# A minibinder on the strands and loops of a DUF2604 protein

The starting design was a 94-residue minibinder that laid a face of four strands against a DUF2604 domain-containing protein from Nitrososphaeria. Every structure and every change in binding described here came from computation, and none from experiment.

Target sequence: MSSQSSNQDTRGNTPRFQVIFVIQGREFPVTVNANQAIRGAVQQALHDSGNQGSADGWQLRTEDGHLLDLQQSFESQGITSTVKLFLSKGAGRGG

Starting binder sequence: MSEITYILHIEADDVLLLHATFPTLDDARREIREVLRRVVAEGRDFTLYANVFRRNPDGKSERVVNVKAVMSTKDGLEPTVKPDPDFLRRLGLN

Folding the sequences together gives this model.
């Protein structure tokens, strides 16, 4: 069960950039491809922060408070370059 | 012409309580006090994080406030980052 790798080499064919996830007052940078689904990056950030790696029950927002769909890619939601995104569990609402 | 704005993000026990923007840091700090007052009034344990990011005209955001507040029924409210001492006093929690 040591294999955590996936086809990481395929990320070299698309632009990569950093997403900085804010979790519990701390920042966790993750390098992503624009065409990858957001959920995988969220799971990485949750692991890095010491939470469970499941993205279930978590919400991701832009600085302006716009809620992102974790099943979609970064680029399909207009995210193609370095950005700060905010993770929280999904009981609250921003304006 | 972008203006400086302040992004406030408050969560308690990982649950989002507030995500909003304000024109001044003082507005954001006032809102932290209001939210914290209400959470403390619930009378339960919590861990609250409040962060304010300043979005500069160049589009970069930098953190300018980092507050962690832990409420324990045996120890009371304990900040673990050094906020303005008057912040806690104005809330009536010390």
């Amino acid at each position: 069960m040591s294999s955590q790798s996936s086809n990481q080499d395929t990320r070299g064919n698309t632009p990569r950039f950093q997403v900085i996830f804010v979790i519990q007052g701390r920042e966790f940078p993750v390098t992503v491809n624009a065409n990858q689904a957001i959920r995988g990056a969220v799971q990485q950030a949750l692991h890095d922060s010491g939470n469970q790696g499941s993205a279930d029950g978590w919400q991701l927002r832009t600085e302006d408070g716009h809620l992102l769909d974790l099943q979609q890619s970064f680029e399909s939601q207009g995210i193609t370059s370095t950005v700060k995104l905010f993770l929280s569990k999904g009981a609250g609402r921003g304006g | 012409m972008s203006e400086i704005t302040y992004i406030l993000h408050i969560e308690a026990d990982d649950v989002l309580l507030l995500h909003a923007t304000f024109p001044t840091l003082d507005d954001a700090r006032r809102e932290i006090r209001e939210v914290l007052r209400r959470v403390v009034a619930e009378g339960r344990d919590f861990t609250l994080y409040a962060n304010v990011f300043r979005r500069n005209p160049d589009g970069k955001s930098e953190r300018v406030v980092n507050v962690k507040a832990v409420m324990s029924t045996k120890d009371g409210l304990e900040p673990t980052v050094k906020p303005d001492p008057d912040f806690l006093r104005r809330l009536g929690l010390n």

The binder's His9, His19 and Phe53 gathered around target Phe86, with Phe53 also resting against target Val22 and Lys84. On one side lay the target loop from Thr62 to Gly65, where the binder's His19 and Ser61 made hydrogen bonds and its Arg55 made salt bridges. On another lay the target's Gln24–Gly25 loop, met by the binder's Glu11, Asp14, Tyr49 and Arg63.

Each step mutated the parent sequence, meaning the best design up to that point, and was judged against it.

## The polar rim and the second strand

Step 1 combined E11L, L16I and R55V, and the binder was predicted to bind its target less readily. Glu11 had hydrogen-bonded to the backbone of target Gln24, Leu16 had leaned on target Arg61, and Arg55 had paired with target Glu63 and Asp64. The variant could not be placed reliably. Leucine and valine cannot supply those polar side-chain bonds, a likely cost, although no single mutation could be blamed. The parent was retained.

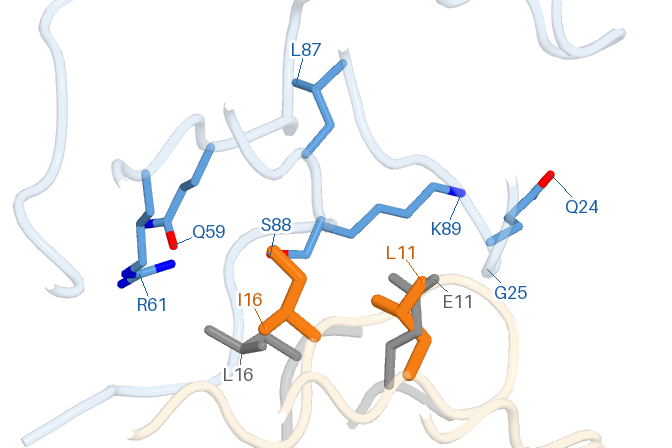
L16I and E11L, laid onto the earlier design's pose near target Gln24 and Arg61, with old side chains in gray, new ones in orange and target residues in blue. Each close-up shows one of several predicted models, with close polar atoms joined by dashes; the text follows the consensus of the predictions, so the two can differ.

Step 2 tried T21V, and the computed outcome was a wash. Thr21, in the binder's second strand, had only grazed target Glu63; valine grazed both Glu63 and Asp64. Exchanging a hydroxyl for a methyl preserved the branched shape and apparently mattered little at this fringe. The mutation was not kept.

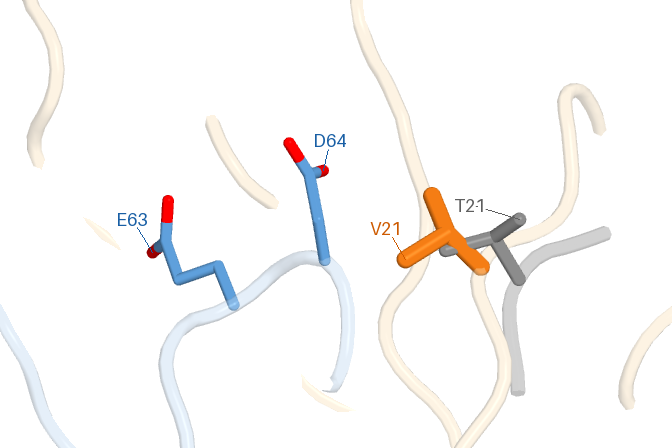
T21V beside target Glu63 and Asp64.

Step 3 introduced N66K, which by the model's reckoning bound about as well as the parent. Asn66, in the binder's fourth strand, had made no lasting contact with the target. The lysine variant's placement was too uncertain to say what the new charge did, and the parent stood.

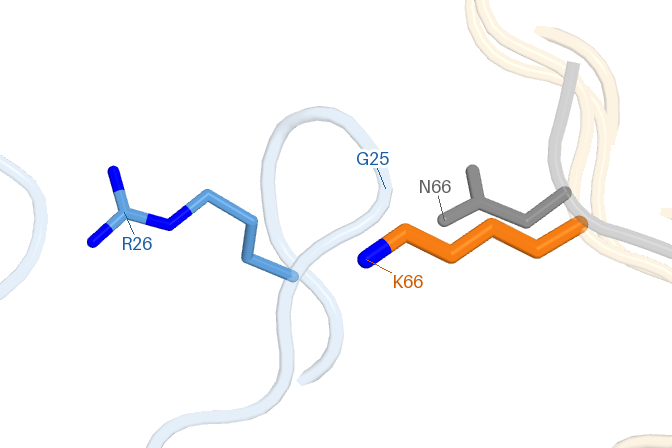
N66K near target Gly25 and Arg26.

After L16T, N51H and R63Q in step 4, the modelled interface was plausibly less stable. The binder's Leu16 had lain against target Arg61, its Asn51 had brushed target Gly25, and its Arg63 had hydrogen-bonded to that glycine's backbone. No dependable pose emerged. Threonine offers less nonpolar surface than leucine, and glutamine less reach than arginine, but the effects could not be separated. All three were dropped.

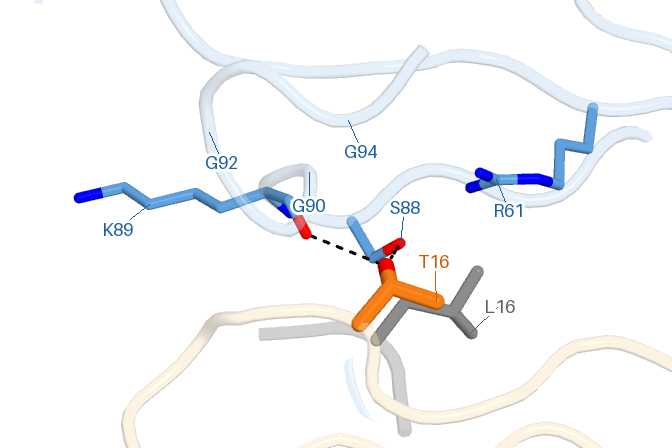
L16T with target Arg61, Ser88 and Lys89.

## The contacts around target Gln24, Phe86 and Lys89

Step 5 made D14N, and the binder was predicted to bind more readily. Like aspartate, asparagine in this binder loop hydrogen-bonded to target Gln24, nestled against target Gln24, Trp58 and Lys89, and shared a backbone-to-backbone bond with Lys89. The unchanged contacts did not explain the gain, though a neutral amide may be cheaper to shield from water than a carboxylate. This variant became the parent.

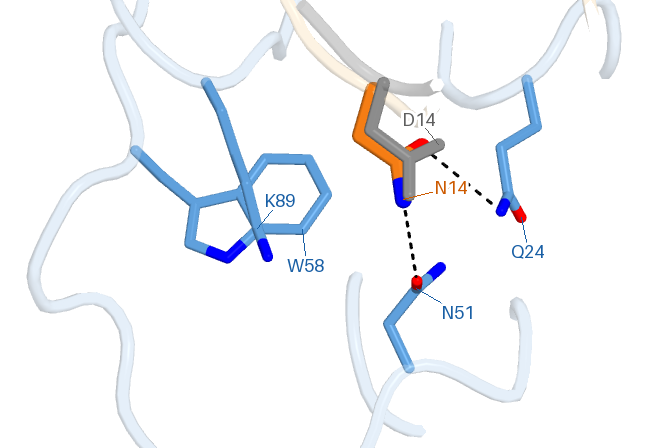
D14N among target Gln24, Trp58 and Lys89.

For V15E with R63A in step 6, the predicted result was neither gain nor loss. The binder's Val15 had rested on target Ala91, whereas glutamate only skimmed target Lys89. Alanine gave up Arg63's bond to the backbone of target Gly25 and just brushed target Lys84. That bond therefore looked dispensable here, unless the two mutations offset each other. Neither was carried forward.

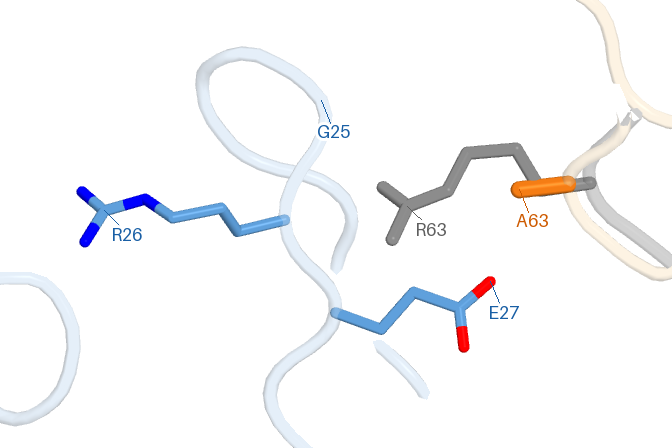
R63A near target Gly25, Arg26 and Glu27.

Step 7 tested N14R, which the model rated as good a binder as the parent. Arginine retained the packing against target Gln24 and Trp58 and the backbone bond with target Lys89, but hydrogen-bonded to the target's Asn51 in place of Gln24. One polar partner seemed able to stand in for another. Asparagine stayed.

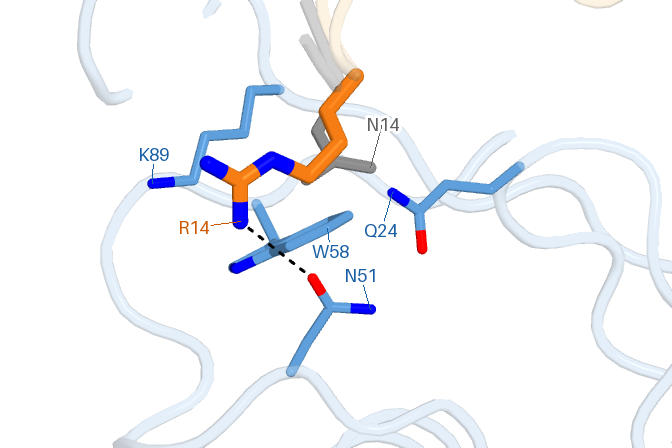
N14R with target Gln24, Asn51, Trp58 and Lys89.

Step 8 paired E11L with F53M, leaving an interface predicted to be far less stable. The binder's Glu11 had bonded to the backbone of target Gln24, and its Phe53 had covered target Val22, Lys84 and Phe86. The variant found no convincing position on the target. Flexible methionine may fill that patch less well than a flat ring, but the missing glutamate could also account for the loss. The pair was discarded.

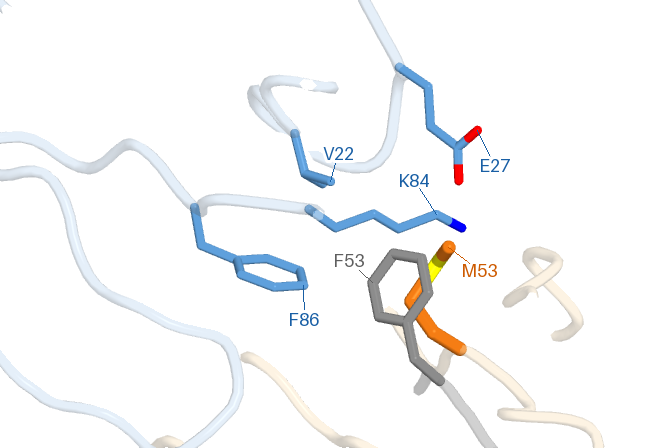
F53M facing target Val22, Lys84 and Phe86.

Step 9 brought together V15I, L17A and S61T, and the binder was expected to bind much more readily. Ile15 lacked valine's contact with target Ala91. Ala17 lightly touched target Ser88, Lys89 and Ala91 through Arg93, where leucine had made no consistent contact. Thr61 hydrogen-bonded to target Lys84, whereas serine's side chain had bonded to target Glu63.

The effects spread further. The binder's His9 gained a bond to the backbone of target Leu87, its Glu11 settled against target Ser88, and its His19 against target Arg61. Meanwhile its Asn14 let go of target Gln24 and Trp58. The smaller residue at position 17 may have let the target's tail lie closer, but credit belonged to the set, and all three entered the parent.

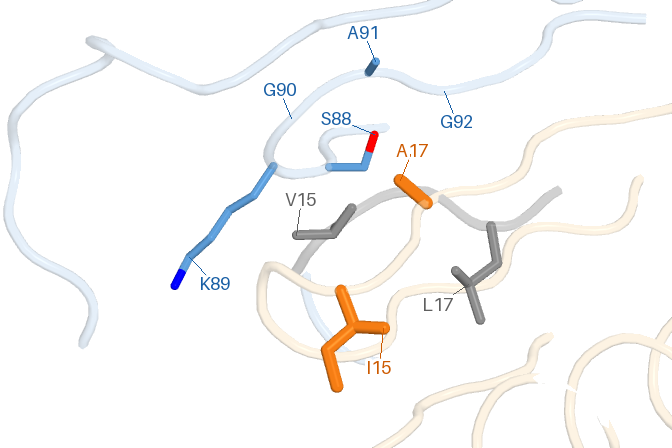
L17A and V15I alongside target Ser88 through Gly92.

With Y49H in step 10, the computed outcome was a heavy loss. Tyr49, in the binder's third strand, had pressed against target Gln24, and histidine kept no stable contact. The pose moved: the binder's Glu11 lost both its bond and its packing with target Gln24, and its His9 lost the bond to target Leu87. The larger ring probably helped seat the neighboring residues as well as making its own contact. Tyrosine was retained.

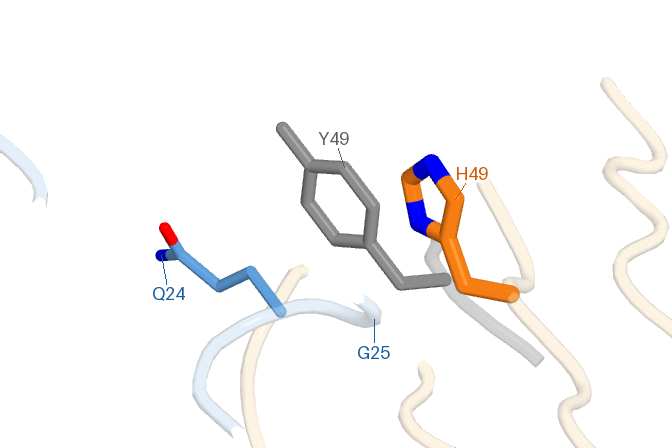
Y49H next to target Gln24 and Gly25.

Step 11 reversed two charges with E11R and R63D, giving a far weaker binder by the model's estimate. The binder's Glu11 and Arg63 had bonded to the backbones of target Gln24 and Gly25, respectively, and the new complex was too uncertain to interpret. A carboxylate accepts hydrogen bonds while arginine donates them, so each swap inverted the chemistry offered to this loop. Their shares of the loss were unknown, and neither was kept.

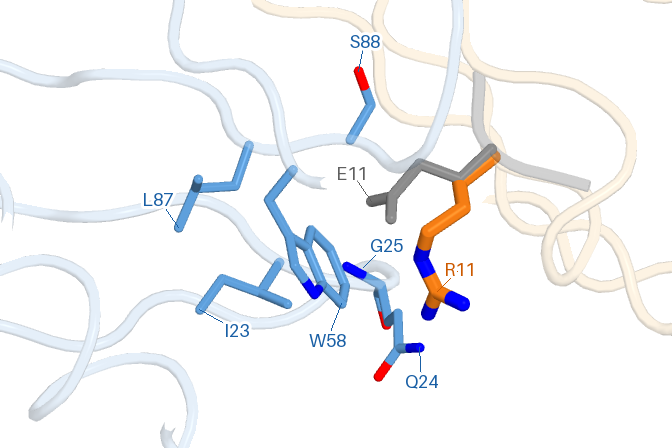
E11R, laid onto the earlier design's pose, near target Gln24, Gly25 and Ser88.

## The binder's N-terminus and its first two strands

After S2P in step 12, the modelled interface was plausibly as stable as before. Neither serine nor proline made a persistent target contact from this terminal loop, so stiffening the backbone there presumably had little to act on. The parent was unchanged.

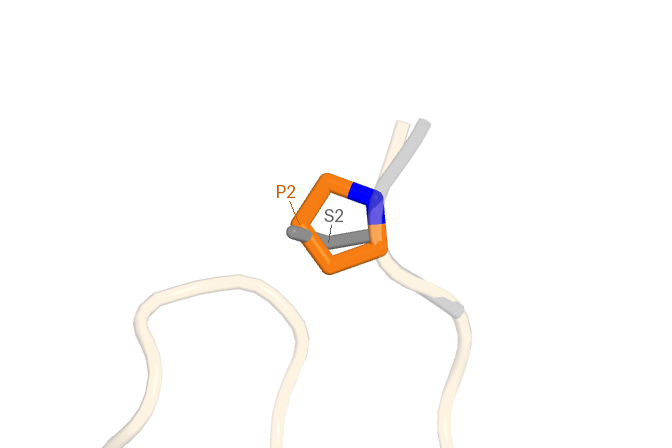
S2P, with no target residue close enough to be drawn.

Step 13 made H19R, and the binder was predicted to bind far less readily. His19 had fitted among target Arg61, Gly65 and Phe86 while hydrogen-bonding to the backbones of target Thr62 and Glu63. Its own backbone had paired with target Arg93 and Gly95. The arginine variant had no trustworthy pose. Despite the acidic target residues nearby, a long cation seemed a poor substitute for a compact ring, and it was rejected.

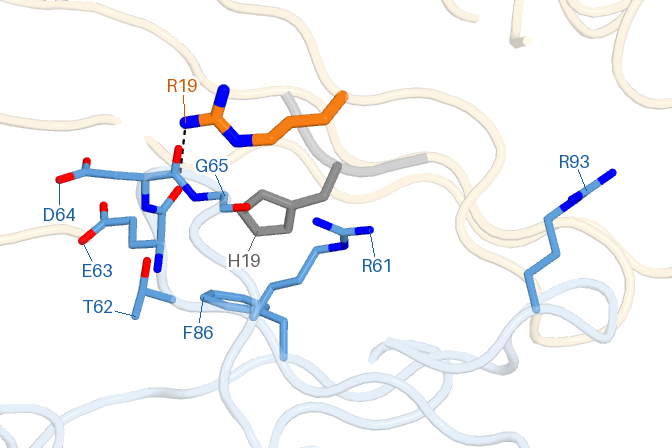
H19R amid target Arg61, Thr62, Glu63 and Phe86.

Step 14 tried H19E, and the computed outcome was again a large loss, with no reliable pose. Glutamate lacks both histidine's ring, which had lain against target Phe86, and its ability to donate a side-chain hydrogen bond. Since both charges fared badly, the site probably depended on histidine's shape and bonding geometry. His19 remained.

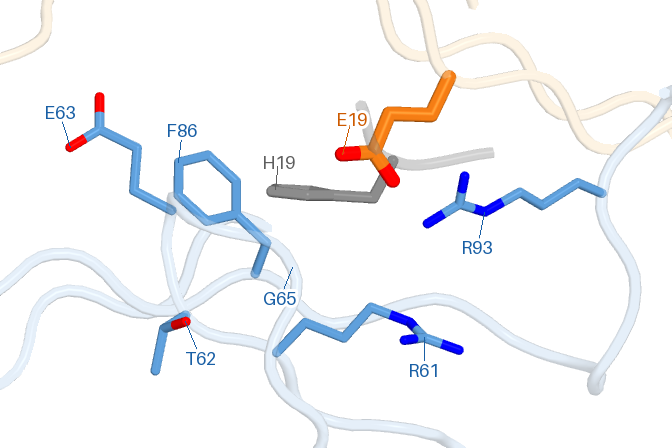
H19E with target Arg61, Thr62, Glu63 and Phe86.

In step 15, the model judged E11K a much weaker binder than the parent. Glu11 had bonded to the backbone of target Gln24 and fitted against target Gln24 and Ser88; the lysine variant could not be positioned with confidence. This step isolated position 11. Lysine, like the leucine and arginine tried in combinations, cannot accept a hydrogen bond through its side chain, which suggested a common cause. Glutamate was kept.

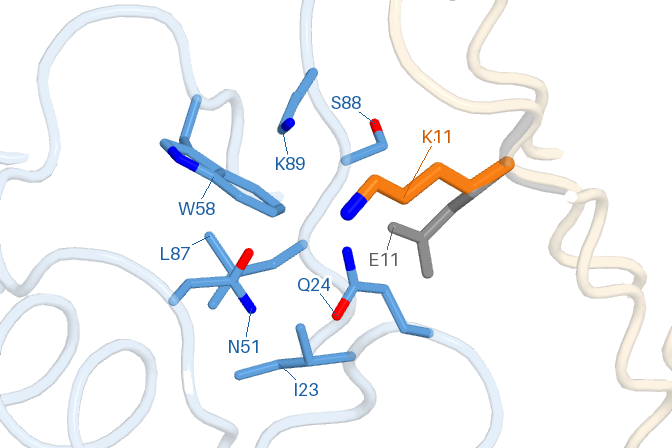
E11K, laid onto the earlier design's pose, near target Gln24 and Ser88.

## The margins near target Gly25, Glu63 and Arg93

Following N66S in step 16, the predicted interface was less stable. In this parent the binder's Asn66 had brushed target Gly25, and the shorter serine made no regular contact. The binder's His19 also lost its backbone bonds to target Arg93 and Gly95. How so small a change reached the target's tail was unclear, and it was not adopted.

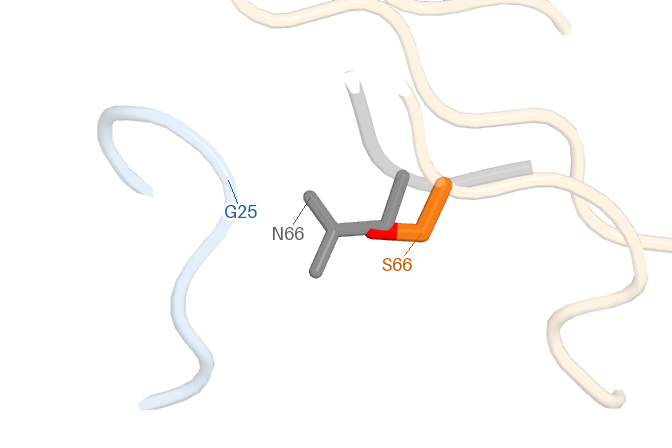
N66S near target Gly25.

Step 17 introduced L18V, and the binder was predicted to bind more readily. Leucine and valine each made only glancing contact with target Arg93, so the contacts offered no explanation. Valine favors strand conformations and may have steadied the binder's second strand just before His19. The variant became the parent.

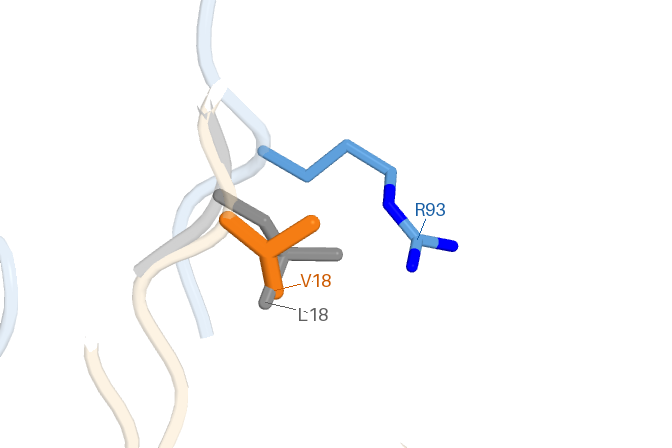
L18V beside target Arg93.

For T21V with E34R in step 18, the computed outcome was a gain. Val21 again skimmed target Glu63 and Asp64, where threonine had skimmed only Glu63. Position 34, in the binder's first helix, had no sustained target contact with either side chain. T21V alone had been neutral in an earlier parent, so the benefit could have come from the charge reversal, the new background or the combination. Both mutations were carried forward.

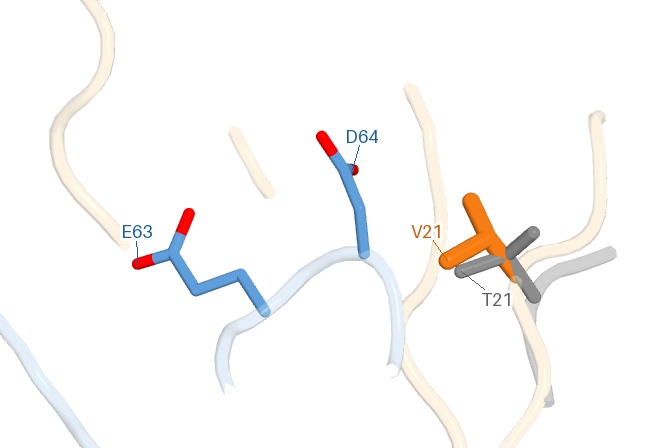
T21V next to target Glu63 and Asp64.

Step 19 revisited N66K, and by the model's reckoning the variant was far weaker than the parent. Asparagine and lysine both just grazed target Gly25, leaving the loss unexplained. The same mutation had been neutral in step 3, so its effect apparently depended on the rest of the sequence. Asn66 stayed.

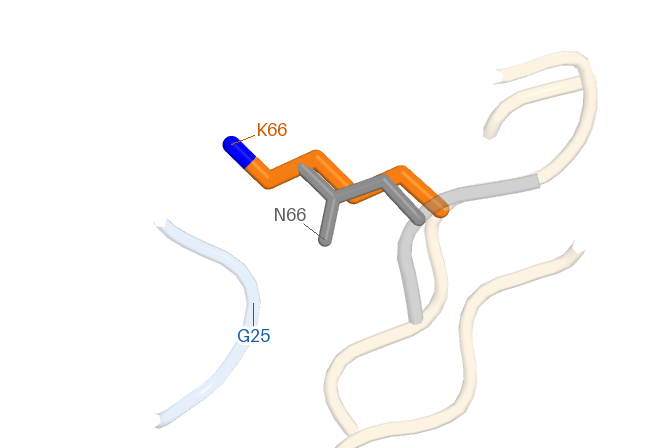
N66K beside target Gly25.

## The assembled interface

The best design was the one from step 18, carrying D14N, V15I, L17A, L18V, T21V, E34R and S61T. It was predicted to bind far better than the starting design, and its interface was modelled with confidence.

Final binder sequence: MSEITYILHIEADNILAVHAVFPTLDDARREIRRVLRRVVAEGRDFTLYANVFRRNPDGKTERVVNVKAVMSTKDGLEPTVKPDPDFLRRLGLN

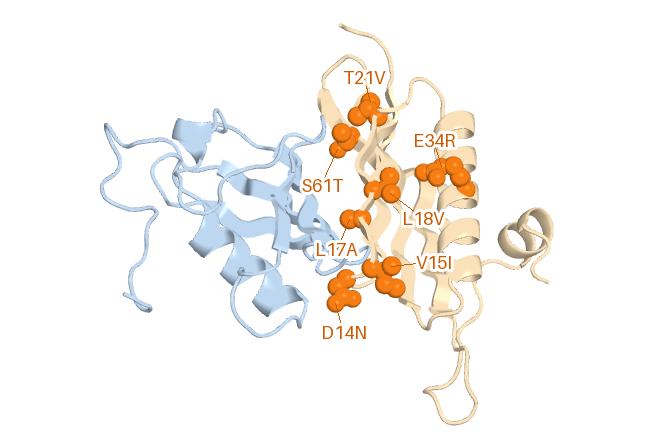
The whole final complex, with the target in pale blue, the binder in pale orange and the side chains that differ from the start as orange spheres.

The predictions favored a binder that surrounded target Phe86 with nonpolar and ring-shaped side chains: Ile7, His9, His19 and Phe53. The histidines also hydrogen-bonded to the target's backbone, His9 at Leu87 and His19 at Thr62 and Glu63. At target Gln24, they favored a hydrogen-bond acceptor, the binder's Glu11, together with the large ring of its Tyr49. These three positions, 11, 19 and 49, had the clearest support from single mutations.

Around that center, the binder's Arg55 formed a salt bridge with target Glu63, its Thr61 bonded to target Lys84, and its Arg63 to the backbone of target Gly25, although none was tested alone. The predictions also preferred asparagine over aspartate at binder position 14, valine at 18, and Ile15, Ala17 and Thr61 as a group. They argued against lysine at 11, and probably any side chain unable to accept a hydrogen bond there, against arginine or glutamate at 19, against shrinking the ring at 49, and against replacing Asn66 once the rest of this interface was in place.